Scientist: The target is CadR: MRRNPMRIGQLAQSVGVDTQTIRFYERQGLLPPPGRQENGYRVYTEKHVERLAFIRRCRILDLSLAEIHELKRYQDDPHQSCTAVNALLDDHISHVRSQITALQALEKQLVSLRARCNDDREVEACGVLAGISEGSMHQQ

The starting minibinder is: MSKDLEYVLKQFAGTTAGFGPLFAQLIKELKEGGTDEVKSDFRFAMNQYKDFAEKTFPEIERLLNE

Backbone model:
């Protein structure tokens, strides 16, 4: 069964990423290098489509390039234990939870800062600007 | 060191390590008579690194201060 070769523009359209992103992933070693035709231009295959779609899904999940490199290694060797893949995902979930906690703390700080000014004042009399200048907004 | 700090620093180190060889390759291509495509790829890689740093550095700073 023969695969139809693609140029970089066709690959980009097929997966919904731009050509600069494809070349970036190639240079990062995340996407295998393309084949070359006799005239020297790049040709891509269905394997490139599959790998690029995988990378895109990982980025949507906010996985780092380092994490995608690790997952790619396991994708290339399907007989490896899933223990390391599960640990990678557990660490990522734990990190996402930490980010949520940090954003909740930030929300509390902003609410506290906003509560310092309840009327329409001039900027010099603004409790919000005074609180930022003093660095005391964390203590309420 | 906290588990969260260790995780973030590991991701920072691993991701940054990938940019070193990438920039070295682009620098070599520029020295060999870089095309407009090579210059465009260099700018794109610079922006990817900048965006990564802008997302990651504040989190590292917060965790270092805990």
């Amino acid at each position: 069964m023969r695969r139809n070769p693609m140029r970089i523009g066709q690959l980009a359209q097929s997966v919904g990423v731009d050509t600069q992103t494809i070349r970036f992933y190639e240079r990062q070693g995340l996407l295998p290098p393309p084949g070359r035709q006799e005239n020297g231009y790049r040709v891509y295959t269905e394997k490139h489509v599959e790998r690029l779609a995988f990378i895109r899904r990982c980025r949507i999940l906010d996985l780092s390039l380092a994490e995608i490199h690790e997952l790619k290694r396991y994708q290339d060797d399907p007989h490896q234990s899933c223990t390391a893949v599960n640990a990678l995902l557990d660490d990522h979930i734990s990190h996402v939870r930490s980010q949520i906690t940090a954003l909740q703390a930030l929300e509390k700080q902003l609410v506290s800062l906003r509560a310092r000014c309840n009327d329409d004042r001039e900027v010099e009399a603004c409790g919000v600007l005074a609180g930022i200048s003093e660095g005391s907004m964390h203590q309420q | 060191m906290s588990k969260d700090l260790e995780y973030v620093l590991k991701q920072f180190a691993g991701t940054t390590a990938g940019f070193g060889p990438l920039f070295a390759q682009l620098i070599k291509e520029l020295k060999e008579g870089g095309t407009d495509e090579v210059k465009s790829d260099f700018r794109f890689a610079m922006n990817q690194y900048k965006d990564f740093a802008e997302k990651t550095f504040p989190e590292i700073e917060r965790l270092l201060n805990e």

Every structure and binding outcome we discuss is computed rather than measured.

Is the E37D, Q48L candidate predicted to bind less or more avidly than this starting design?

Colleague: Less avidly, by prediction, so the start remains the template, the best design so far on which each candidate is built. In its second helix, E37 lies against target R23 and forms a salt bridge with target R42, while Q48 rests on target F24. Aspartate keeps the charge with a shorter reach, and leucine removes a polar amide. The candidate cannot be placed reliably on CadR, so its contacts are unknown, and either mutation could be responsible.

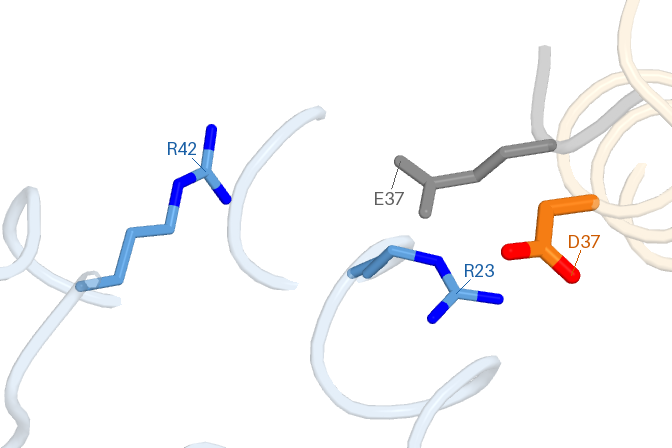
E37D near target R23 and R42, with the old side chain gray, the new one orange and target residues blue. These views use one predicted model apiece and draw its polar contacts as dashes; the description keeps to bonds found in a majority of the models.

Scientist: What are D4E and K55R likely to do to binding?

Colleague: Likely nothing, and the template stays. Binder D4, in the first helix, hydrogen-bonds to target S98; the longer glutamate bonds to target H95 instead and touches both. Arginine keeps the salt bridge that binder K55 makes with target D62, but sits near the target's like-charged R59.

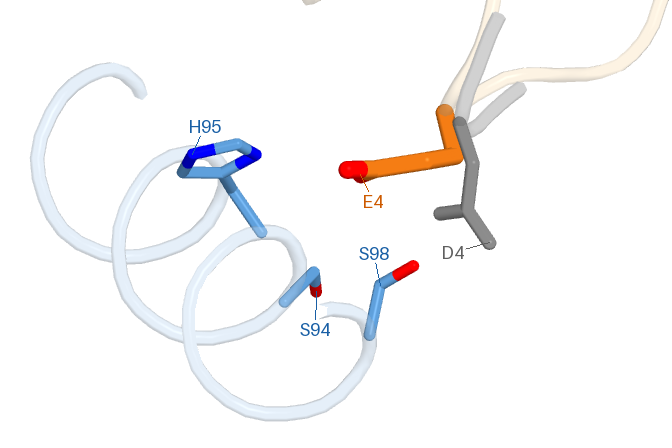
D4E beside target S94, H95 and S98.

Scientist: Should I prioritize F19L with E59Q when choosing which binders to make?

Colleague: No, predicted binding falls. In the template, F19 on the first helix meets target F24, and E59 on the second lies against target H95 and Q99. The candidate gives up an aromatic ring and a negative charge together, and with no dependable model of its complex, I cannot separate their effects.

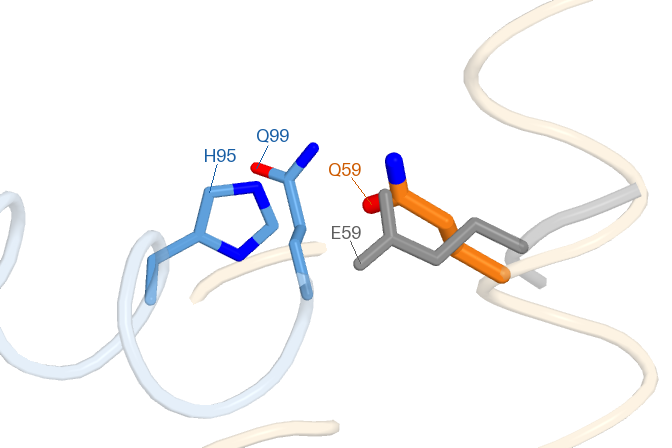
E59Q with target H95 and Q99.

Scientist: Is the F19Y, D41Q candidate predicted to bind more strongly?

Colleague: No, it is predicted to bind far more weakly, and it is set aside. Binder D41, in the second helix, forms salt bridges with target R23 and R27, which neutral glutamine cannot reproduce. Tyrosine also adds a hydroxyl to the ring that meets target F24. Either could hurt, but that is inference, as the candidate's placement is uncertain.

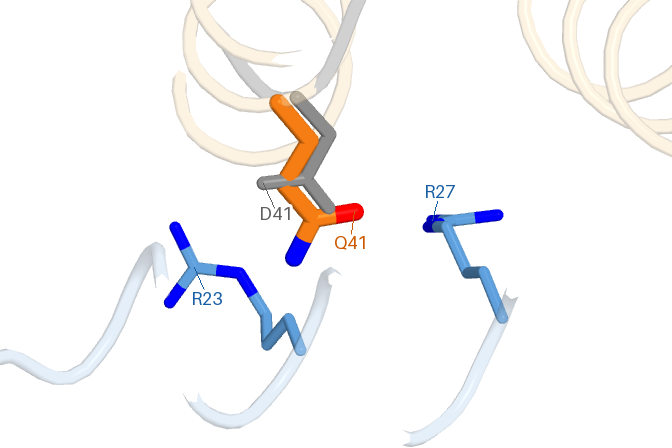
D41Q laid onto the template's pose, with target R23 and R27.

Scientist: Would D4S alone bind less or more avidly than the template?

Colleague: About equally, by prediction, so D4 stays. Serine only grazes target S98, where aspartate makes a hydrogen bond. That suggests neither this bond nor the negative charge contributes much.

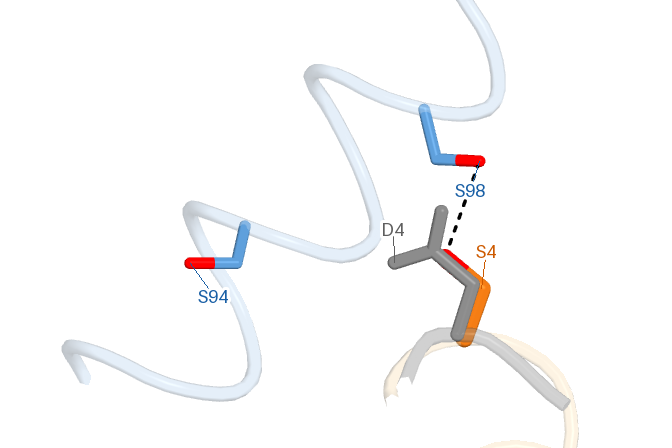
D4S next to target S94 and S98.

Scientist: What are Y7F and Q11R likely to do together?

Colleague: Little change is expected, and neither is kept. Both sit in the first helix. Without its hydroxyl, binder residue 7 loses hydrogen bonds to target E67 and H92, though the ring still lies against target D91, H92 and H95. Binder residue 11 trades its hydrogen bond to target S64 for one to the target's D62 backbone, plus a salt bridge with its E67. Contacts with target L65, Q28 and A102 disappear elsewhere, so gains and losses may cancel.

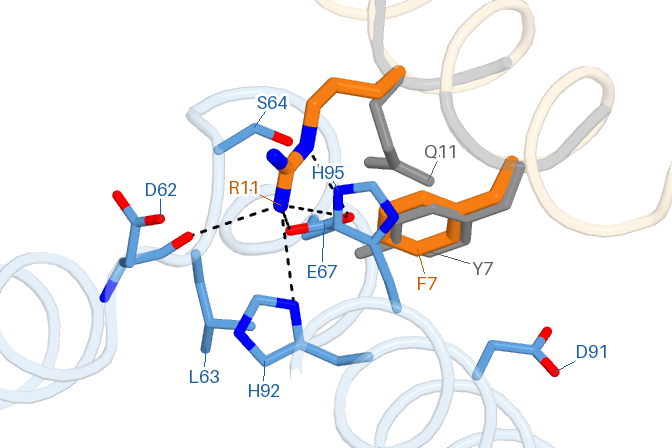
Y7F and Q11R among target D62, S64, E67, D91, H92 and H95.

Scientist: Does E29N with R62Q deserve priority?

Colleague: No, predicted binding falls sharply. The template's E29, late in the first helix, pairs with the charge of target R27, and its R62, late in the second, touches target A102. Asparagine is shorter than glutamate and neutral, so a lost salt bridge is a plausible cause. However, no trustworthy arrangement emerges for the candidate, and R62Q may contribute.

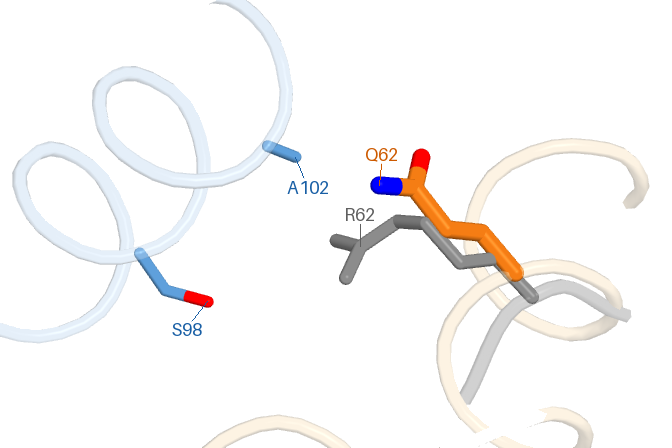
R62Q superimposed on the template's pose, near target S98 and A102.

Scientist: Is the T15D, G18L candidate predicted to bind more strongly?

Colleague: Yes, predicted binding improves, and it becomes the template. Binder T15, in the first helix, simply rests on target L65; aspartate keeps that contact and hydrogen-bonds to the backbone of L65 and A66. These begin a target helix, where exposed amides suit a carboxylate. Binder G18 scarcely reaches target Q28, whereas leucine presses against target L65 and H69, probably burying more nonpolar surface. Either mutation, or both, could supply the gain.

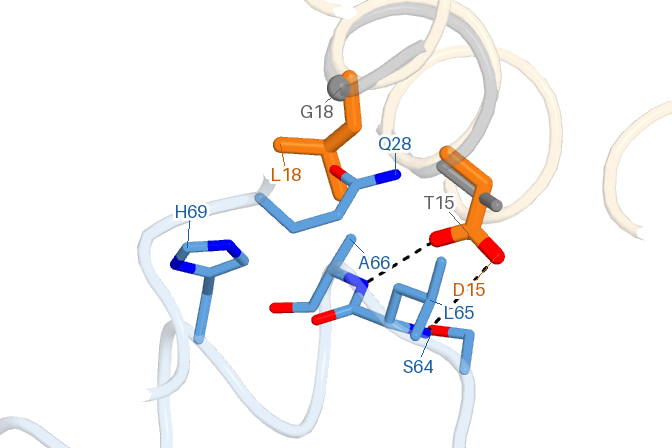
T15D and G18L with target Q28, S64, L65, A66 and H69.

Scientist: Does D4L with L26I bind less or more avidly than this new template?

Colleague: Far less avidly in the prediction, so neither is carried forward. Leucine cannot make the side-chain hydrogen bond from binder D4 to target S98, but serine loses that bond at little cost, so it is an unlikely explanation. Binder L26, in the first helix, lies against target R27, and isoleucine, which branches closer to the backbone, may fit there less well. A greasy residue at position 4 could also be unwelcome among polar neighbours. The modelled complex is too uncertain to decide.

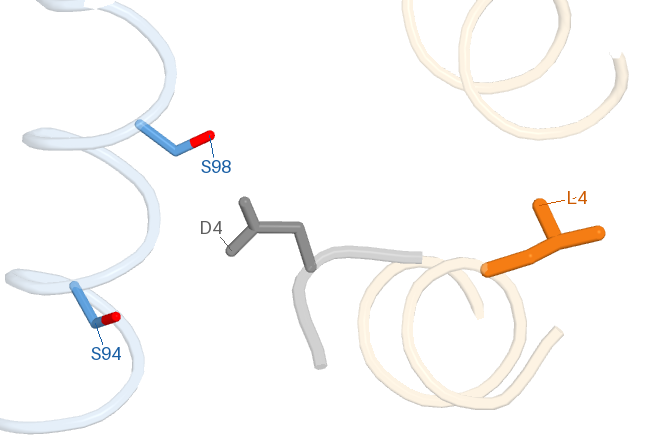
D4L laid onto the template's pose, with target S94 and S98.

Scientist: What is F19L alone likely to do to binding?

Colleague: Likely diminish it, so F19 stays. Its ring touches both F24 and L65 of the target, while leucine holds no lasting contact. Binder D15 also loses its packing and hydrogen bond with target L65. I infer that the larger ring spans a gap leucine cannot, and steadies its neighbours. F19L could therefore be enough to explain the earlier drop when it is paired with E59Q.

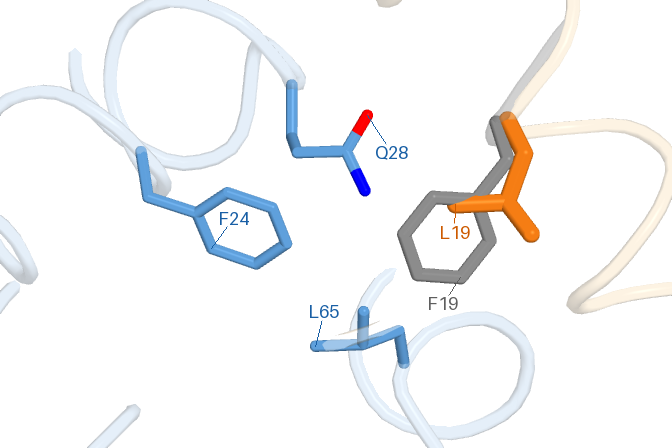
F19L with target F24, Q28 and L65.

Scientist: Should I prioritize the D15N, G34P candidate?

Colleague: No, deprioritize it; computed binding falls. Binder D15 hydrogen-bonds to the backbone of target L65 and A66, whereas asparagine, similar in size but neutral, only brushes those two and target S64. Binder position 34 lies in the loop between the helices and stays clear of CadR as either glycine or proline. Proline restricts the backbone, though, and could disturb the turn, so I cannot assign the loss to the missing hydrogen bonds alone.

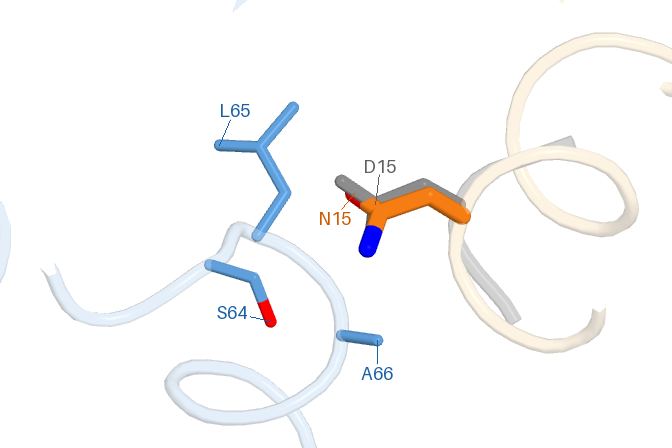
D15N beside target S64, L65 and A66.

Scientist: Is Q48L with R62V predicted to bind more strongly?

Colleague: No, it is predicted to bind more weakly, and the template is unchanged. Leucine at binder position 48 rests on target F24 as glutamine does, but binder F19 loses its own contact with that ring. Valine at 62 gives up only a faint touch on target A102. Both candidates containing Q48L fare worse, which hints that it upsets the packing around target F24, although neither tests it alone.

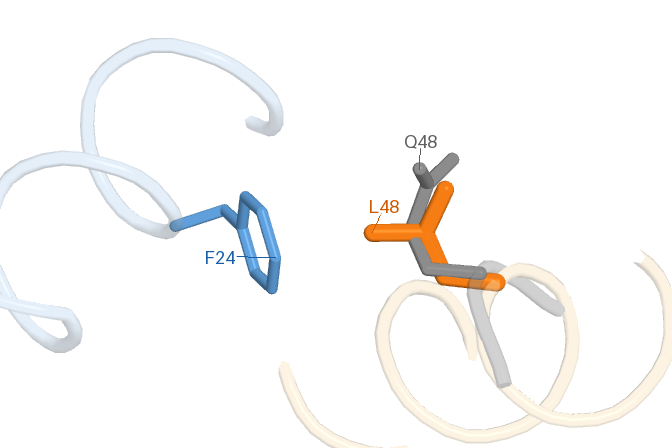
Q48L next to target F24.

Scientist: Would D4E by itself bind less or more avidly than the template?

Colleague: About equally avidly, as modelled, so D4 remains. Once again the hydrogen bond moves from target S98 to target H95, and glutamate lies against both. With aspartate, glutamate and serine all comparable, this position seems to accept polar side chains of different lengths.

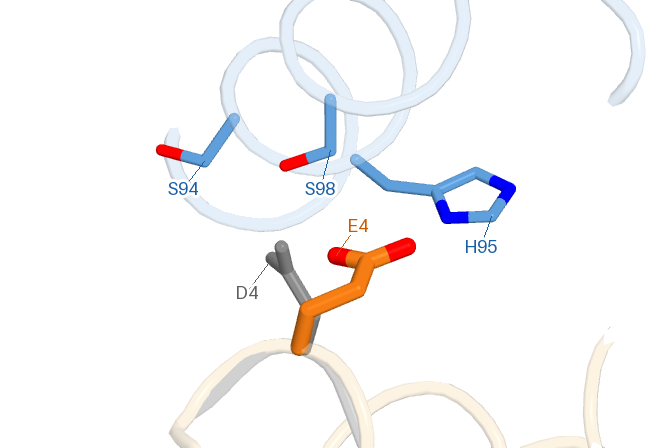
D4E with target S94, H95 and S98.

Scientist: What are D15T and M46Q likely to do to binding?

Colleague: Likely nothing, and neither is adopted. Returning binder position 15 to threonine removes the hydrogen bonds to the backbone of target L65 and A66, leaving only light contact. Binder position 46, in the second helix, does not engage CadR with either side chain. Elsewhere, binder A45 gains contact with target F24, and binder R62 with target A102. The aspartate's bonds thus look dispensable, which points toward G18L for the earlier gain and leaves G34P a suspect in the loss with D15N. That remains an inference, because M46Q comes along too.

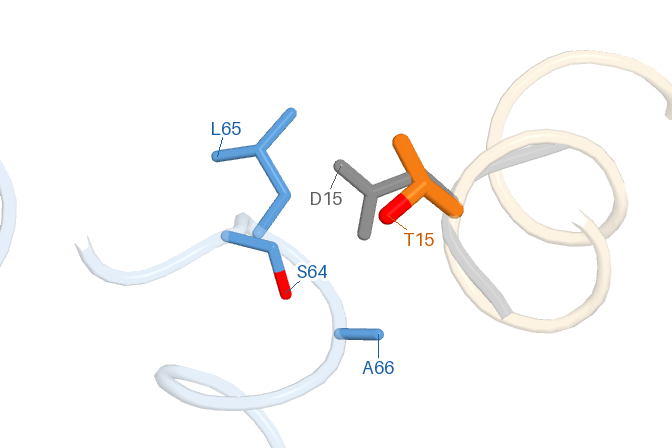
D15T near target S64, L65 and A66.

Scientist: Should I give priority to P21K with E59M?

Colleague: Yes, predicted binding rises, and this candidate becomes the template. In the previous one, binder E59 hydrogen-bonds to target H95 and Q99; methionine gives up those bonds and lies against H95, where a flexible nonpolar chain may suit the ring. Binder position 21 has no persistent contact before or after, but proline tends to distort a helix, so lysine may let the first helix settle better. Binder L18 now reaches target A66, binder E37 gains a salt bridge with target R23, and binder D4 switches its hydrogen bond from target S98 to H95. Neither mutation can be credited separately.

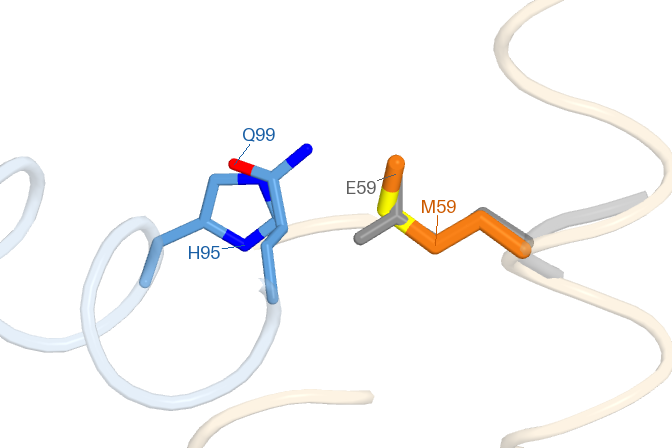
E59M with target H95 and Q99.

Scientist: Is the Y7S candidate predicted to bind more strongly?

Colleague: No, its predicted binding is far weaker, so Y7 stays. The tyrosine hydrogen-bonds to target E67 and H92 and lies across target D91, H92 and H95. Serine hardly reaches D91 and H95. Binder Q11 picks up contacts with target H95 and S64, apparently without making up the difference, and binder D4 loses its bond to that histidine. Since phenylalanine is tolerated here, at least alongside Q11R, the ring probably matters more than the hydroxyl.

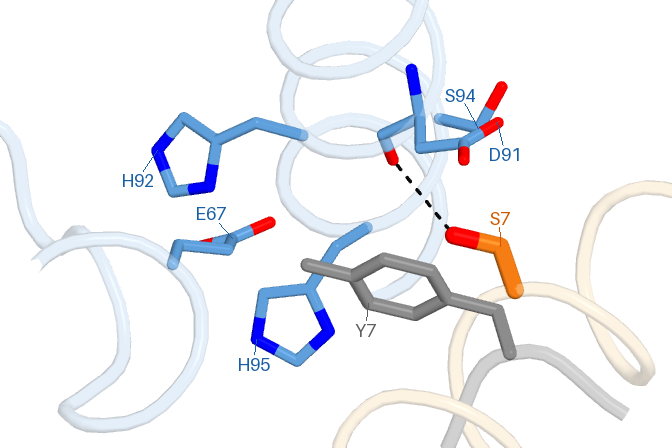
Y7S among target E67, D91, H92, S94 and H95.

Scientist: Does the L22A candidate bind less or more avidly than the template?

Colleague: Far more avidly, by prediction, and it becomes the template. Binder L22, in the first helix, touches target F24 and R27, while alanine keeps only F24. Around it, binder L18 and K21 gain contact with target Q28, and binder Y7 with target E67, although L18 leaves target A66 and binder F19 leaves target L65. This is a single mutation, so the gain belongs to it. My inference is that leucine is too bulky here, and that alanine, which is small and favours helices, lets the binder sit closer to the target.

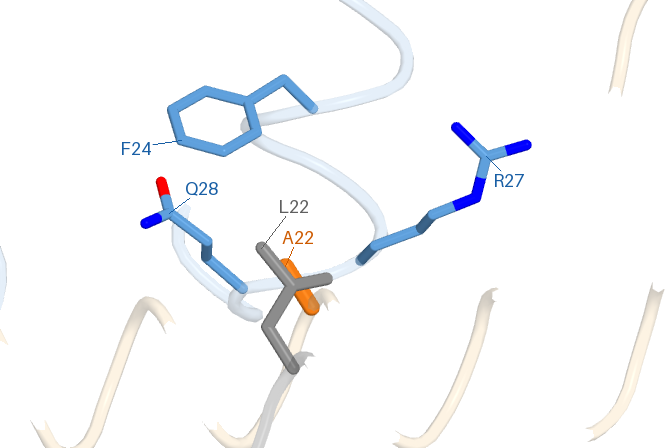
L22A with target F24, R27 and Q28.

Scientist: Which design is best overall?

Colleague: That L22A candidate, which carries T15D, G18L, P21K, L22A and E59M. It is predicted to bind far better than the start, and its interface is modelled with confidence. Its sequence is: MSKDLEYVLKQFAGDTALFGKAFAQLIKELKEGGTDEVKSDFRFAMNQYKDFAEKTFPMIERLLNE

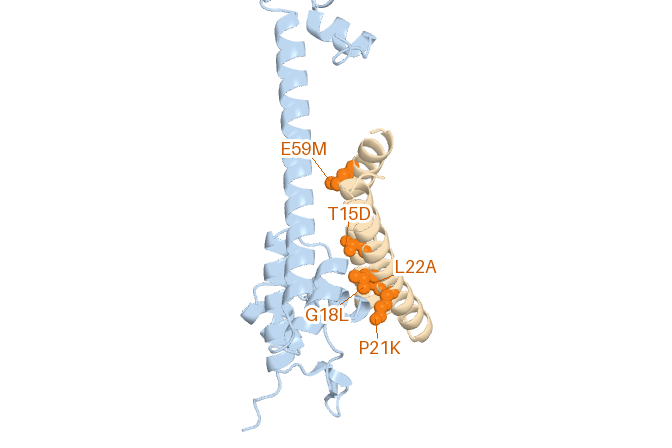
The whole final complex, with CadR pale blue, the binder pale orange and side chains that differ from the start as orange spheres.

Scientist: What does CadR want from a binder, then?

Colleague: The predictions favour two aromatic residues on the binder's first helix: Y7 against target D91, H92 and H95, and F19 against target F24. They also favour a small side chain at binder position 22. Those three preferences each rest on a single mutation. Binder F44, A45 and Q48 complete the packing around target F24. With less certainty, since they arrive in pairs of mutations, the predictions favour leucine at binder position 18 beside target L65, methionine at 59 beside target H95, and lysine over proline at 21.

They also favour keeping acidic residues at binder positions 29, 37 and 41, facing target R23 and R27, although none is changed alone. There is more latitude at position 4, which accepts several polar residues, at 15, which appears to take aspartate or threonine, and at 55, where lysine or arginine pairs with target D62.

The clearest things to avoid, by prediction, are losing the ring at binder position 7 or 19 and crowding position 22. Neutralizing or shortening the acids that face the target's arginines also looks risky, as do leucine at 4 or 48, isoleucine at 26 and proline at 34 in the connecting loop.